Designing a minibinder against a Shewanella YcfL family protein

The target was a YcfL family protein from Shewanella, possibly just one domain of it. Its sequence was: MRKLFFILLVGLFLGGCSTNTAGILASSTGDLKIDSPAFAQKVKVDQLKMRGKSGSLEGVATVISKISTDQHLQYKFTWYDGTGFTVDDETQGWQPLTIHGKESKQVRSVAPGTNALWFEFYVREAHSN

The site lay mostly on strands and their connecting loops, including target residues L25 to K33, M50 to L57, Y80 to E90 and T114 to E120. The 69-residue binder met it with an N-terminal loop and two helices. All structures and effects described here are a structural model's predictions, plausible but not verified by measurement.

The starting binder, and first parent, was: QSARSFYQLAAGMSLEERLLRAIDFIERWIEDYVRENGPNVDEEFLARMKRRFEELKEAYERRERERQQ

Here is the predicted structure of the unmutated complex.
Amino acid sequence: MRKLFFILLVGLFLGGCSTNTAGILASSTGDLKIDSPAFAQKVKVDQLKMRGKSGSLEGVATVISKISTDQHLQYKFTWYDGTGFTVDDETQGWQPLTIHGKESKQVRSVAPGTNALWFEFYVREAHSN
Amino acid sequence: QSARSFYQLAAGMSLEERLLRAIDFIERWIEDYVRENGPNVDEEFLARMKRRFEELKEAYERRERERQQ
């Protein structure tokens, strides 16, 4: 009785989010957060790179498919300024990325404005939002 | 302010922890930029990056002072 009740409560907590949260968060500072081990078996994100280009910053992320079939993903760059706030986050949208089996693709973002210093990159399975 | 920030949803770190790691990253990035470009460094860009880096350090220190009060 108690173990069955506990299992139901644990199951409820695990199912508390109705949205798909499968994704990988990476930071240009080297941090990586995986919120789904299942997704991490399908997709890898290489070390992020940041370059000075024509007086601006450019972020580069390399997304690698670990499986043999096509995947429809979406990704987003988020840039941060010297006060720790996001730069133009309200105008940045999710971008589609179709990746073929075992393919490696680079995606890029030019930093918005002159205040951005570093970025984070999130990639997830595509879904209607 | 519409949807929750992706940053807030995904981060297991506090903003202060992330700022501290960003400080370390930007310091090293600036050093590498200067080393890799030598006499060809874009001085205006470098000055702007250094100024933004100082702002980042001050923002971190300000948050630490507020947290300890």

The first design made the change R21->M in helix 1, where the arginine formed a salt bridge with target D31. Binding-wise, the variant was predicted to be impaired. Methionine found no steady partner and the binder shifted, probably because a neutral side chain could not replace the charge pair.

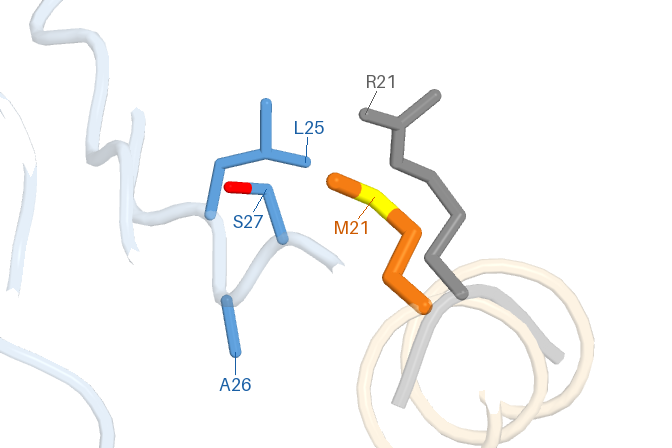
R21->M near target L25, A26 and S27, with the old binder overlaid on the new pose, the old side chain gray, the new one orange and target residues blue. Here and below, any dashes link polar atoms that lie close in one sampled model; the text counts only contacts that most of the models share.

In helix 2, R52->N replaced an arginine that hydrogen-bonded to target N115 and lay against L117. Predicted affinity after this change was greatly improved. Asparagine stayed against L117 and hydrogen-bonded to the backbone of target T114, which binder R48 now also touched. A short polar side chain apparently fitted this loop better. This design became the parent.

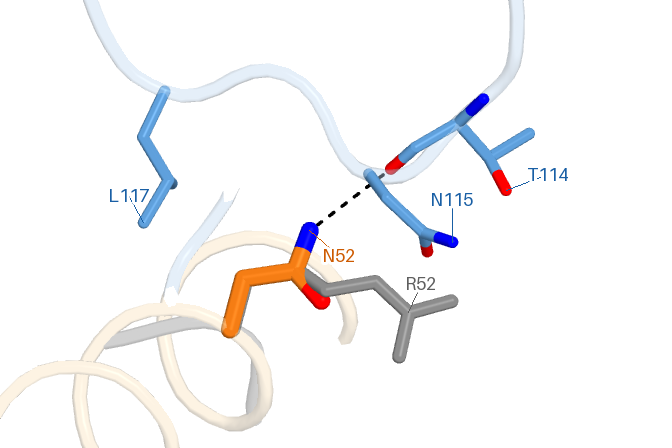
R52->N with target T114, N115 and L117.

Next, W29->F was examined in helix 1, where tryptophan covered target M50, R51, G52 and L57 and hydrogen-bonded to the M50 backbone. Predicted binding was essentially unaffected, and the parent was kept. The binder shifted and lost the hydrogen bond and the G52 contact, but phenylalanine covered the rest, suggesting that the aromatic ring mattered most.

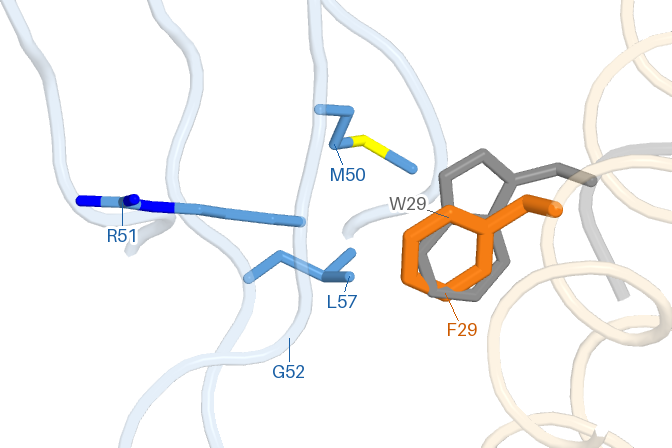
W29->F with target M50, R51, G52 and L57.

A22->W replaced a helix 1 alanine resting against target W118. I'd call it a heavy loser for predicted binding. The new tryptophan touched W118 and hydrogen-bonded to target T29, but the binder moved and its F25 came off W118. There was probably too little room for so large a ring.

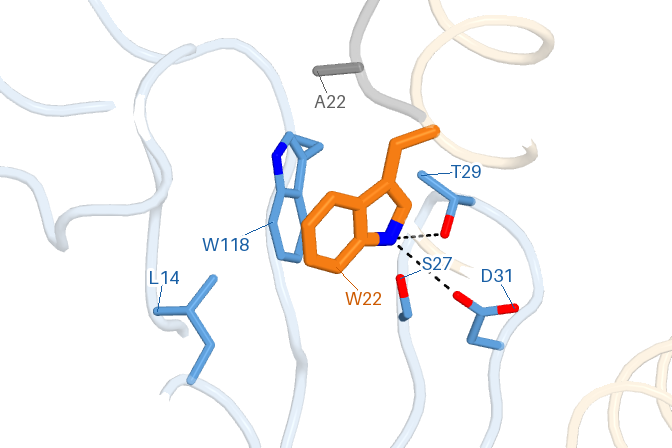
A22->W with target S27, T29, D31 and W118.

N52->M/L56->Y altered the asparagine bonded to the target T114 backbone and a helix 2 leucine touching target G82, L117 and W118. In this variant, predicted recognition of the target was much poorer. The binder could not be placed reliably, so neither the missing polar group nor the added bulk could be singled out.

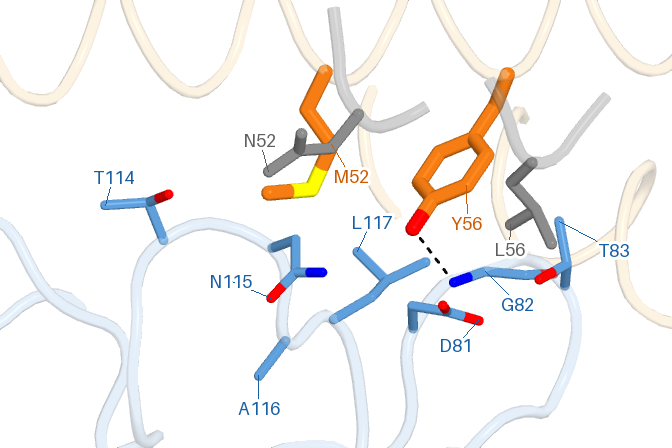
N52->M/L56->Y with target G82, T83, T114, N115 and L117.

R18->M/F45->Y changed a helix 1 arginine that bonded with target Y80 and E120, and a helix 2 phenylalanine lying across target G52, G55, S56 and L57. Binding-wise, the variant was predicted to be severely impaired. Its position on the target was uncertain. Removing the salt bridge to E120 or adding a hydroxyl to the ring could each have been responsible.

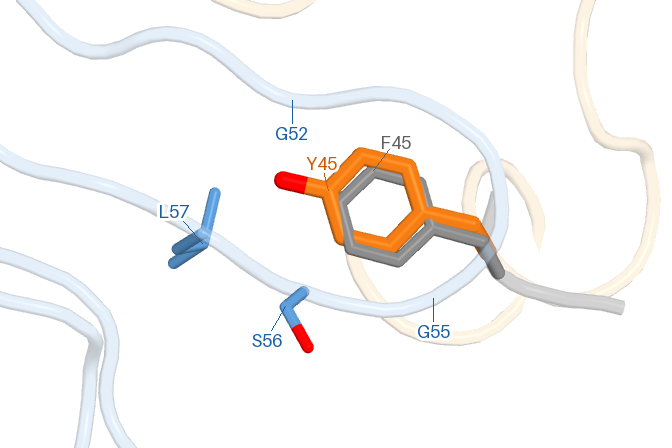
F45->Y with target G52, G55, S56 and L57.

A11->S/N52->A replaced a loop alanine that had no steady partner, along with the asparagine bonded to target T114. Predicted affinity fell sharply. Serine only grazed target K33, while alanine still touched L117 but could not bond to T114. That lost hydrogen bond seemed the likelier cause, though it was not tested alone.

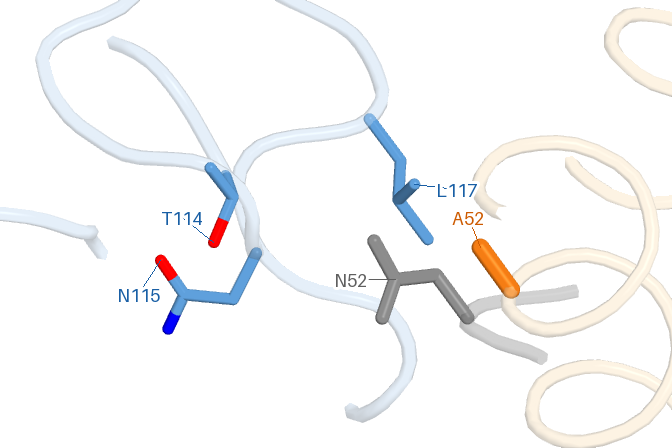
N52->A with target T114, N115 and L117.

A11->F/A59->T changed the same loop alanine and a helix 2 alanine that brushed target G82 and T83. Binding was predicted to be enhanced. Phenylalanine spread over target L25, S27, D31, L32, K33 and E120, while threonine hydrogen-bonded to the G82 backbone and rested on T83. Either the newly covered strand surface or the new bond could have helped, and both changes entered the parent.

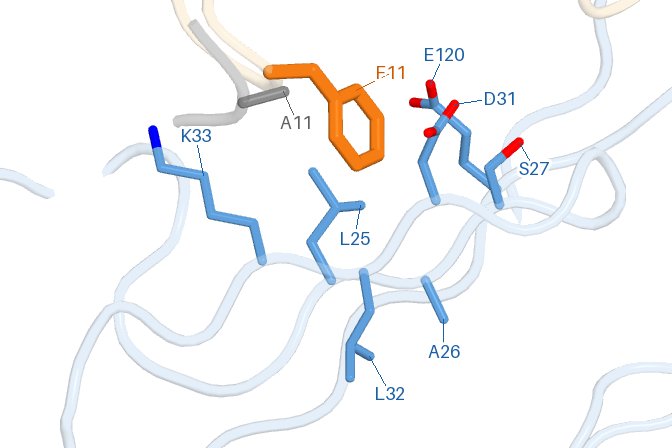
A11->F with target L25, S27, D31, L32, K33 and E120.

L9->Q/L56->H replaced a loop leucine whose backbone bonded to target K33 and the leucine against target G82 and L117. I'd call the pair a loser for predicted binding. Glutamine made no lasting contact, while histidine kept both neighbors and bonded to the G82 backbone. Losing the K33 bond, or putting a polar ring beside L117, may have outweighed that gain.

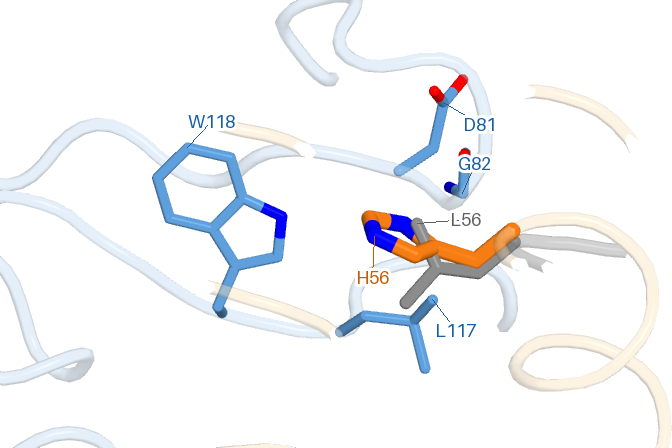
L56->H with target D81, G82, L117 and W118.

I26->V/F45->W changed a helix 1 isoleucine touching target L117 and the phenylalanine over target G52 and G55 to L57. Predicted recognition of the target was poorer. Both replacements kept their partners, but binder R48 lost its bond to the target G55 backbone and binder N52 came off target N115. The resized side chains may have unsettled helix 2.

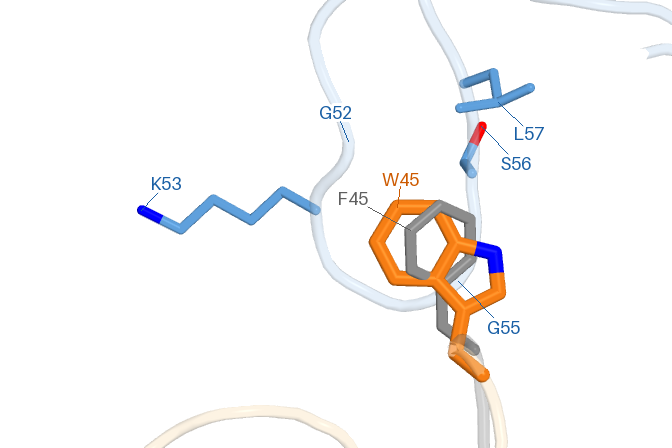
F45->W with target G52, G55, S56 and L57.

S5->R replaced a loop serine with no steady target contact. Binding-wise, the variant was predicted to be unchanged, and it was not kept. Arginine found no partner either, and new contacts from binder R4 to target F85 and binder M13 to target D31 brought no evident benefit.

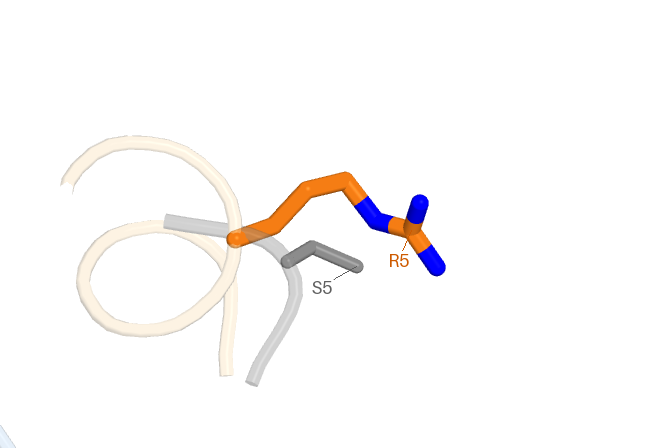
S5->R, with no target residue near enough to draw.

F25->L/L56->H changed a helix 1 phenylalanine that touched target S28, T29, M50 and W118, and again the leucine beside target G82 and L117. Predicted affinity was greatly reduced. Histidine bonded to W118, but the new leucine did not reach it, the binder shifted, and its F11 left target S27, D31 and L32. Since the earlier design with H56 suffered less, losing the F25 ring probably contributed.

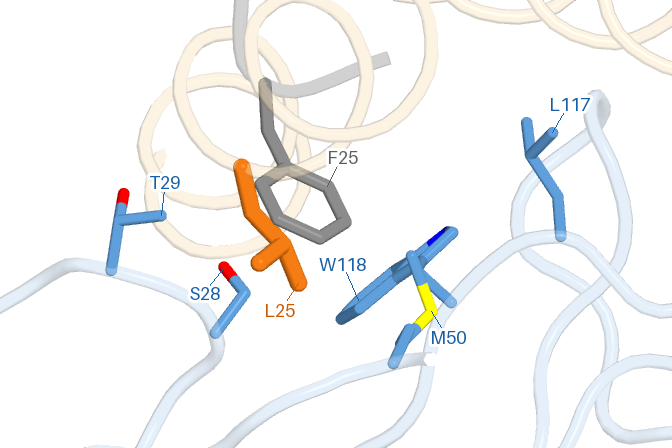
F25->L with target S28, T29, M50, L117 and W118.

Then A10->S was examined, at a loop alanine whose backbone bonded to target K33. Predicted binding was unaffected, so the parent stayed. Serine held no steady contact, suggesting that this bond contributed little.

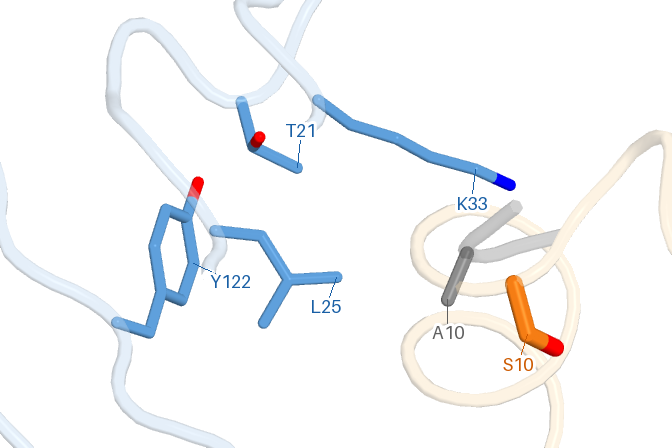
A10->S with target L25, K33 and Y122.

F6->Y/R48->N replaced a loop phenylalanine against target Y80 and a helix 2 arginine bonded to the backbones of target G55 and T114. I'd call the pair neutral for predicted binding, and it was not carried forward. Tyrosine lay against target Y122 instead, and asparagine kept only the T114 bond. Both positions seemed tolerant.

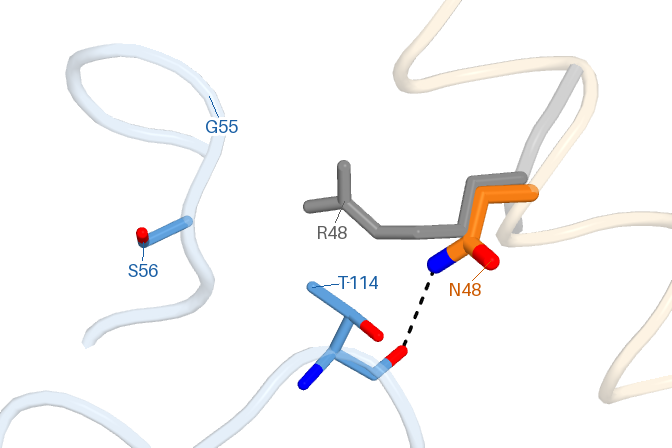
R48->N with target G55, S56 and T114.

S5->R/Y7->L changed the unengaged serine and a loop tyrosine that touched target Y80 and bonded to the G84 backbone. Predicted recognition of the target was better, and this design became the parent. Leucine settled against target Y80 and W118, its backbone pairing with G84. Arginine paired its backbone with target T86 and formed a salt bridge with D89, despite the nearby positive K76. Binder R4 also gained a salt bridge with target D81. As S5->R alone had been neutral, leucine probably helped seat the loop where these interactions could form.

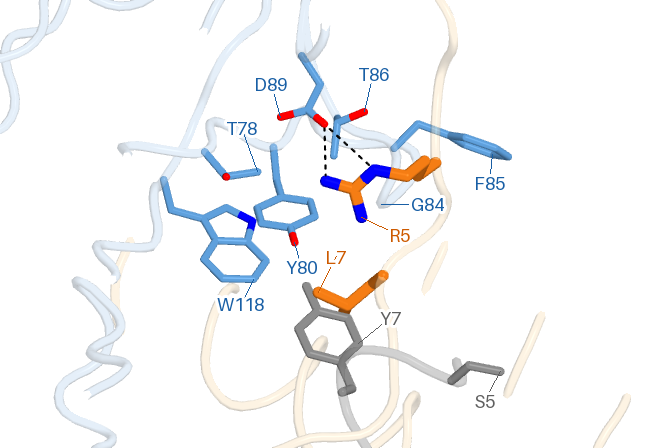
S5->R/Y7->L with target Y80, G84, T86, D89 and W118, the old binder overlaid on the new pose.

S2->P/W29->F replaced a loop serine that skimmed target D88 to E90, and the tryptophan bonded to the target M50 backbone. Binding-wise, the variant was predicted to be unchanged, and the parent was retained. Proline had no steady partner, and phenylalanine again covered target M50, R51 and L57, which apparently sufficed.

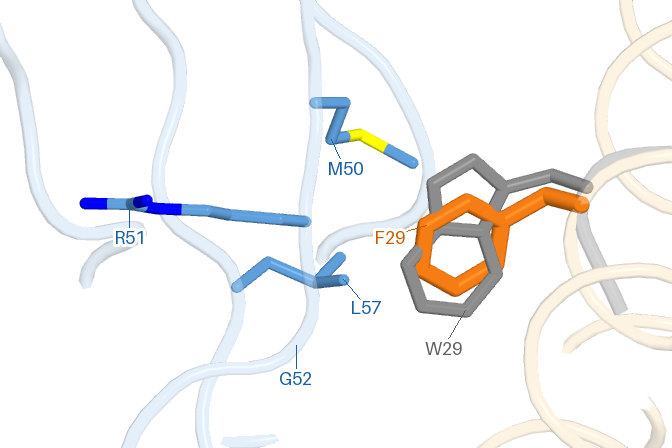
W29->F with target M50, R51, G52 and L57.

A3->G/F6->P changed a loop alanine whose backbone bonded to target E90 and the phenylalanine now lying on target G84 and F85. Predicted affinity was about the same, and neither change was kept. Glycine made only glancing contacts and proline still touched F85, so neither original side chain appeared essential.

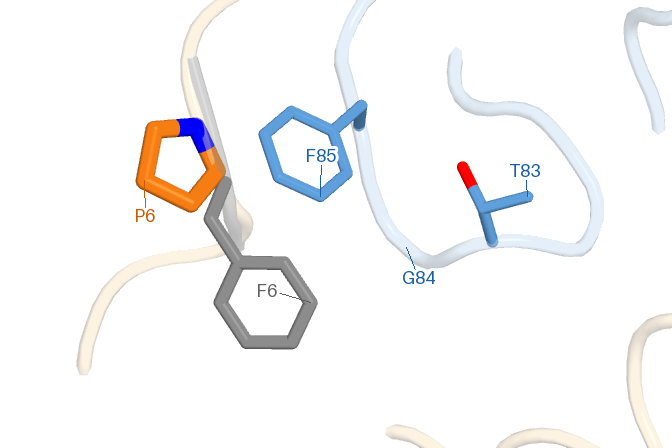
F6->P with target T83, G84 and F85.

L7->K/F53->Y replaced the leucine against target Y80 and W118 and a helix 2 phenylalanine in faint contact with target L117. Binding was predicted to be diminished. Tyrosine remained marginal, whereas lysine found no steady partner and binder R4 lost target D81 and F85. A charged side chain probably suited the aromatic patch poorly, loosening the loop.

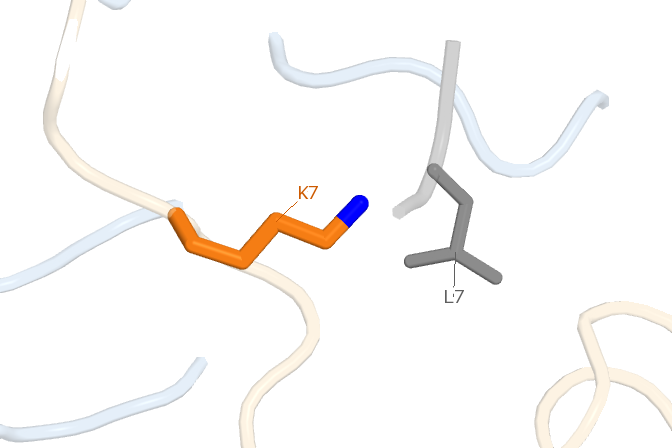
L7->K overlaid with the old binder on the new pose, with no target residue near enough to draw.

The best design overall came from S5->R/Y7->L and carried S5->R/Y7->L/A11->F/R52->N/A59->T relative to the start. It was predicted to bind far better than the starting binder, with a confidently modelled interface. Its sequence was: QSARRFLQLAFGMSLEERLLRAIDFIERWIEDYVRENGPNVDEEFLARMKRNFEELKETYERRERERQQ

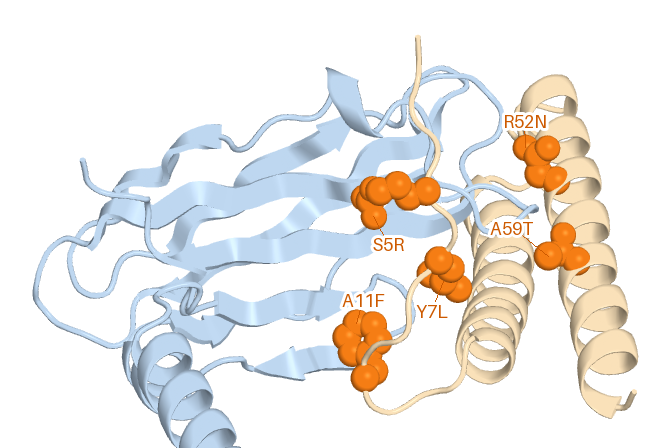
The final complex, with the target pale blue, the binder pale orange and side chains that differ from the start as orange spheres.

The predictions favored a hydrophobic center over target M50, L57, L117 and W118, formed by a small residue at binder position 22, phenylalanine at 25 and 45, either tested aromatic at 29, and aliphatic residues at 26, 49 and 56. Around it they favored polar anchors: binder N52 on the target T114 backbone, R21 on target D31 and, less certainly, R18 on target E120 and T59 on the target G82 backbone. In the binder's loop they favored L7 against target Y80 and W118, F11 across target L25 to K33, and R4 and R5 facing target D81 and D89.

The predictions argued against bulk at binder position 22 and losing the charge at 21. On the weaker evidence of paired changes, they also disfavored lysine at 7, leucine at 25, larger rings at 45, nonpolar residues at 52 and polar rings at 56.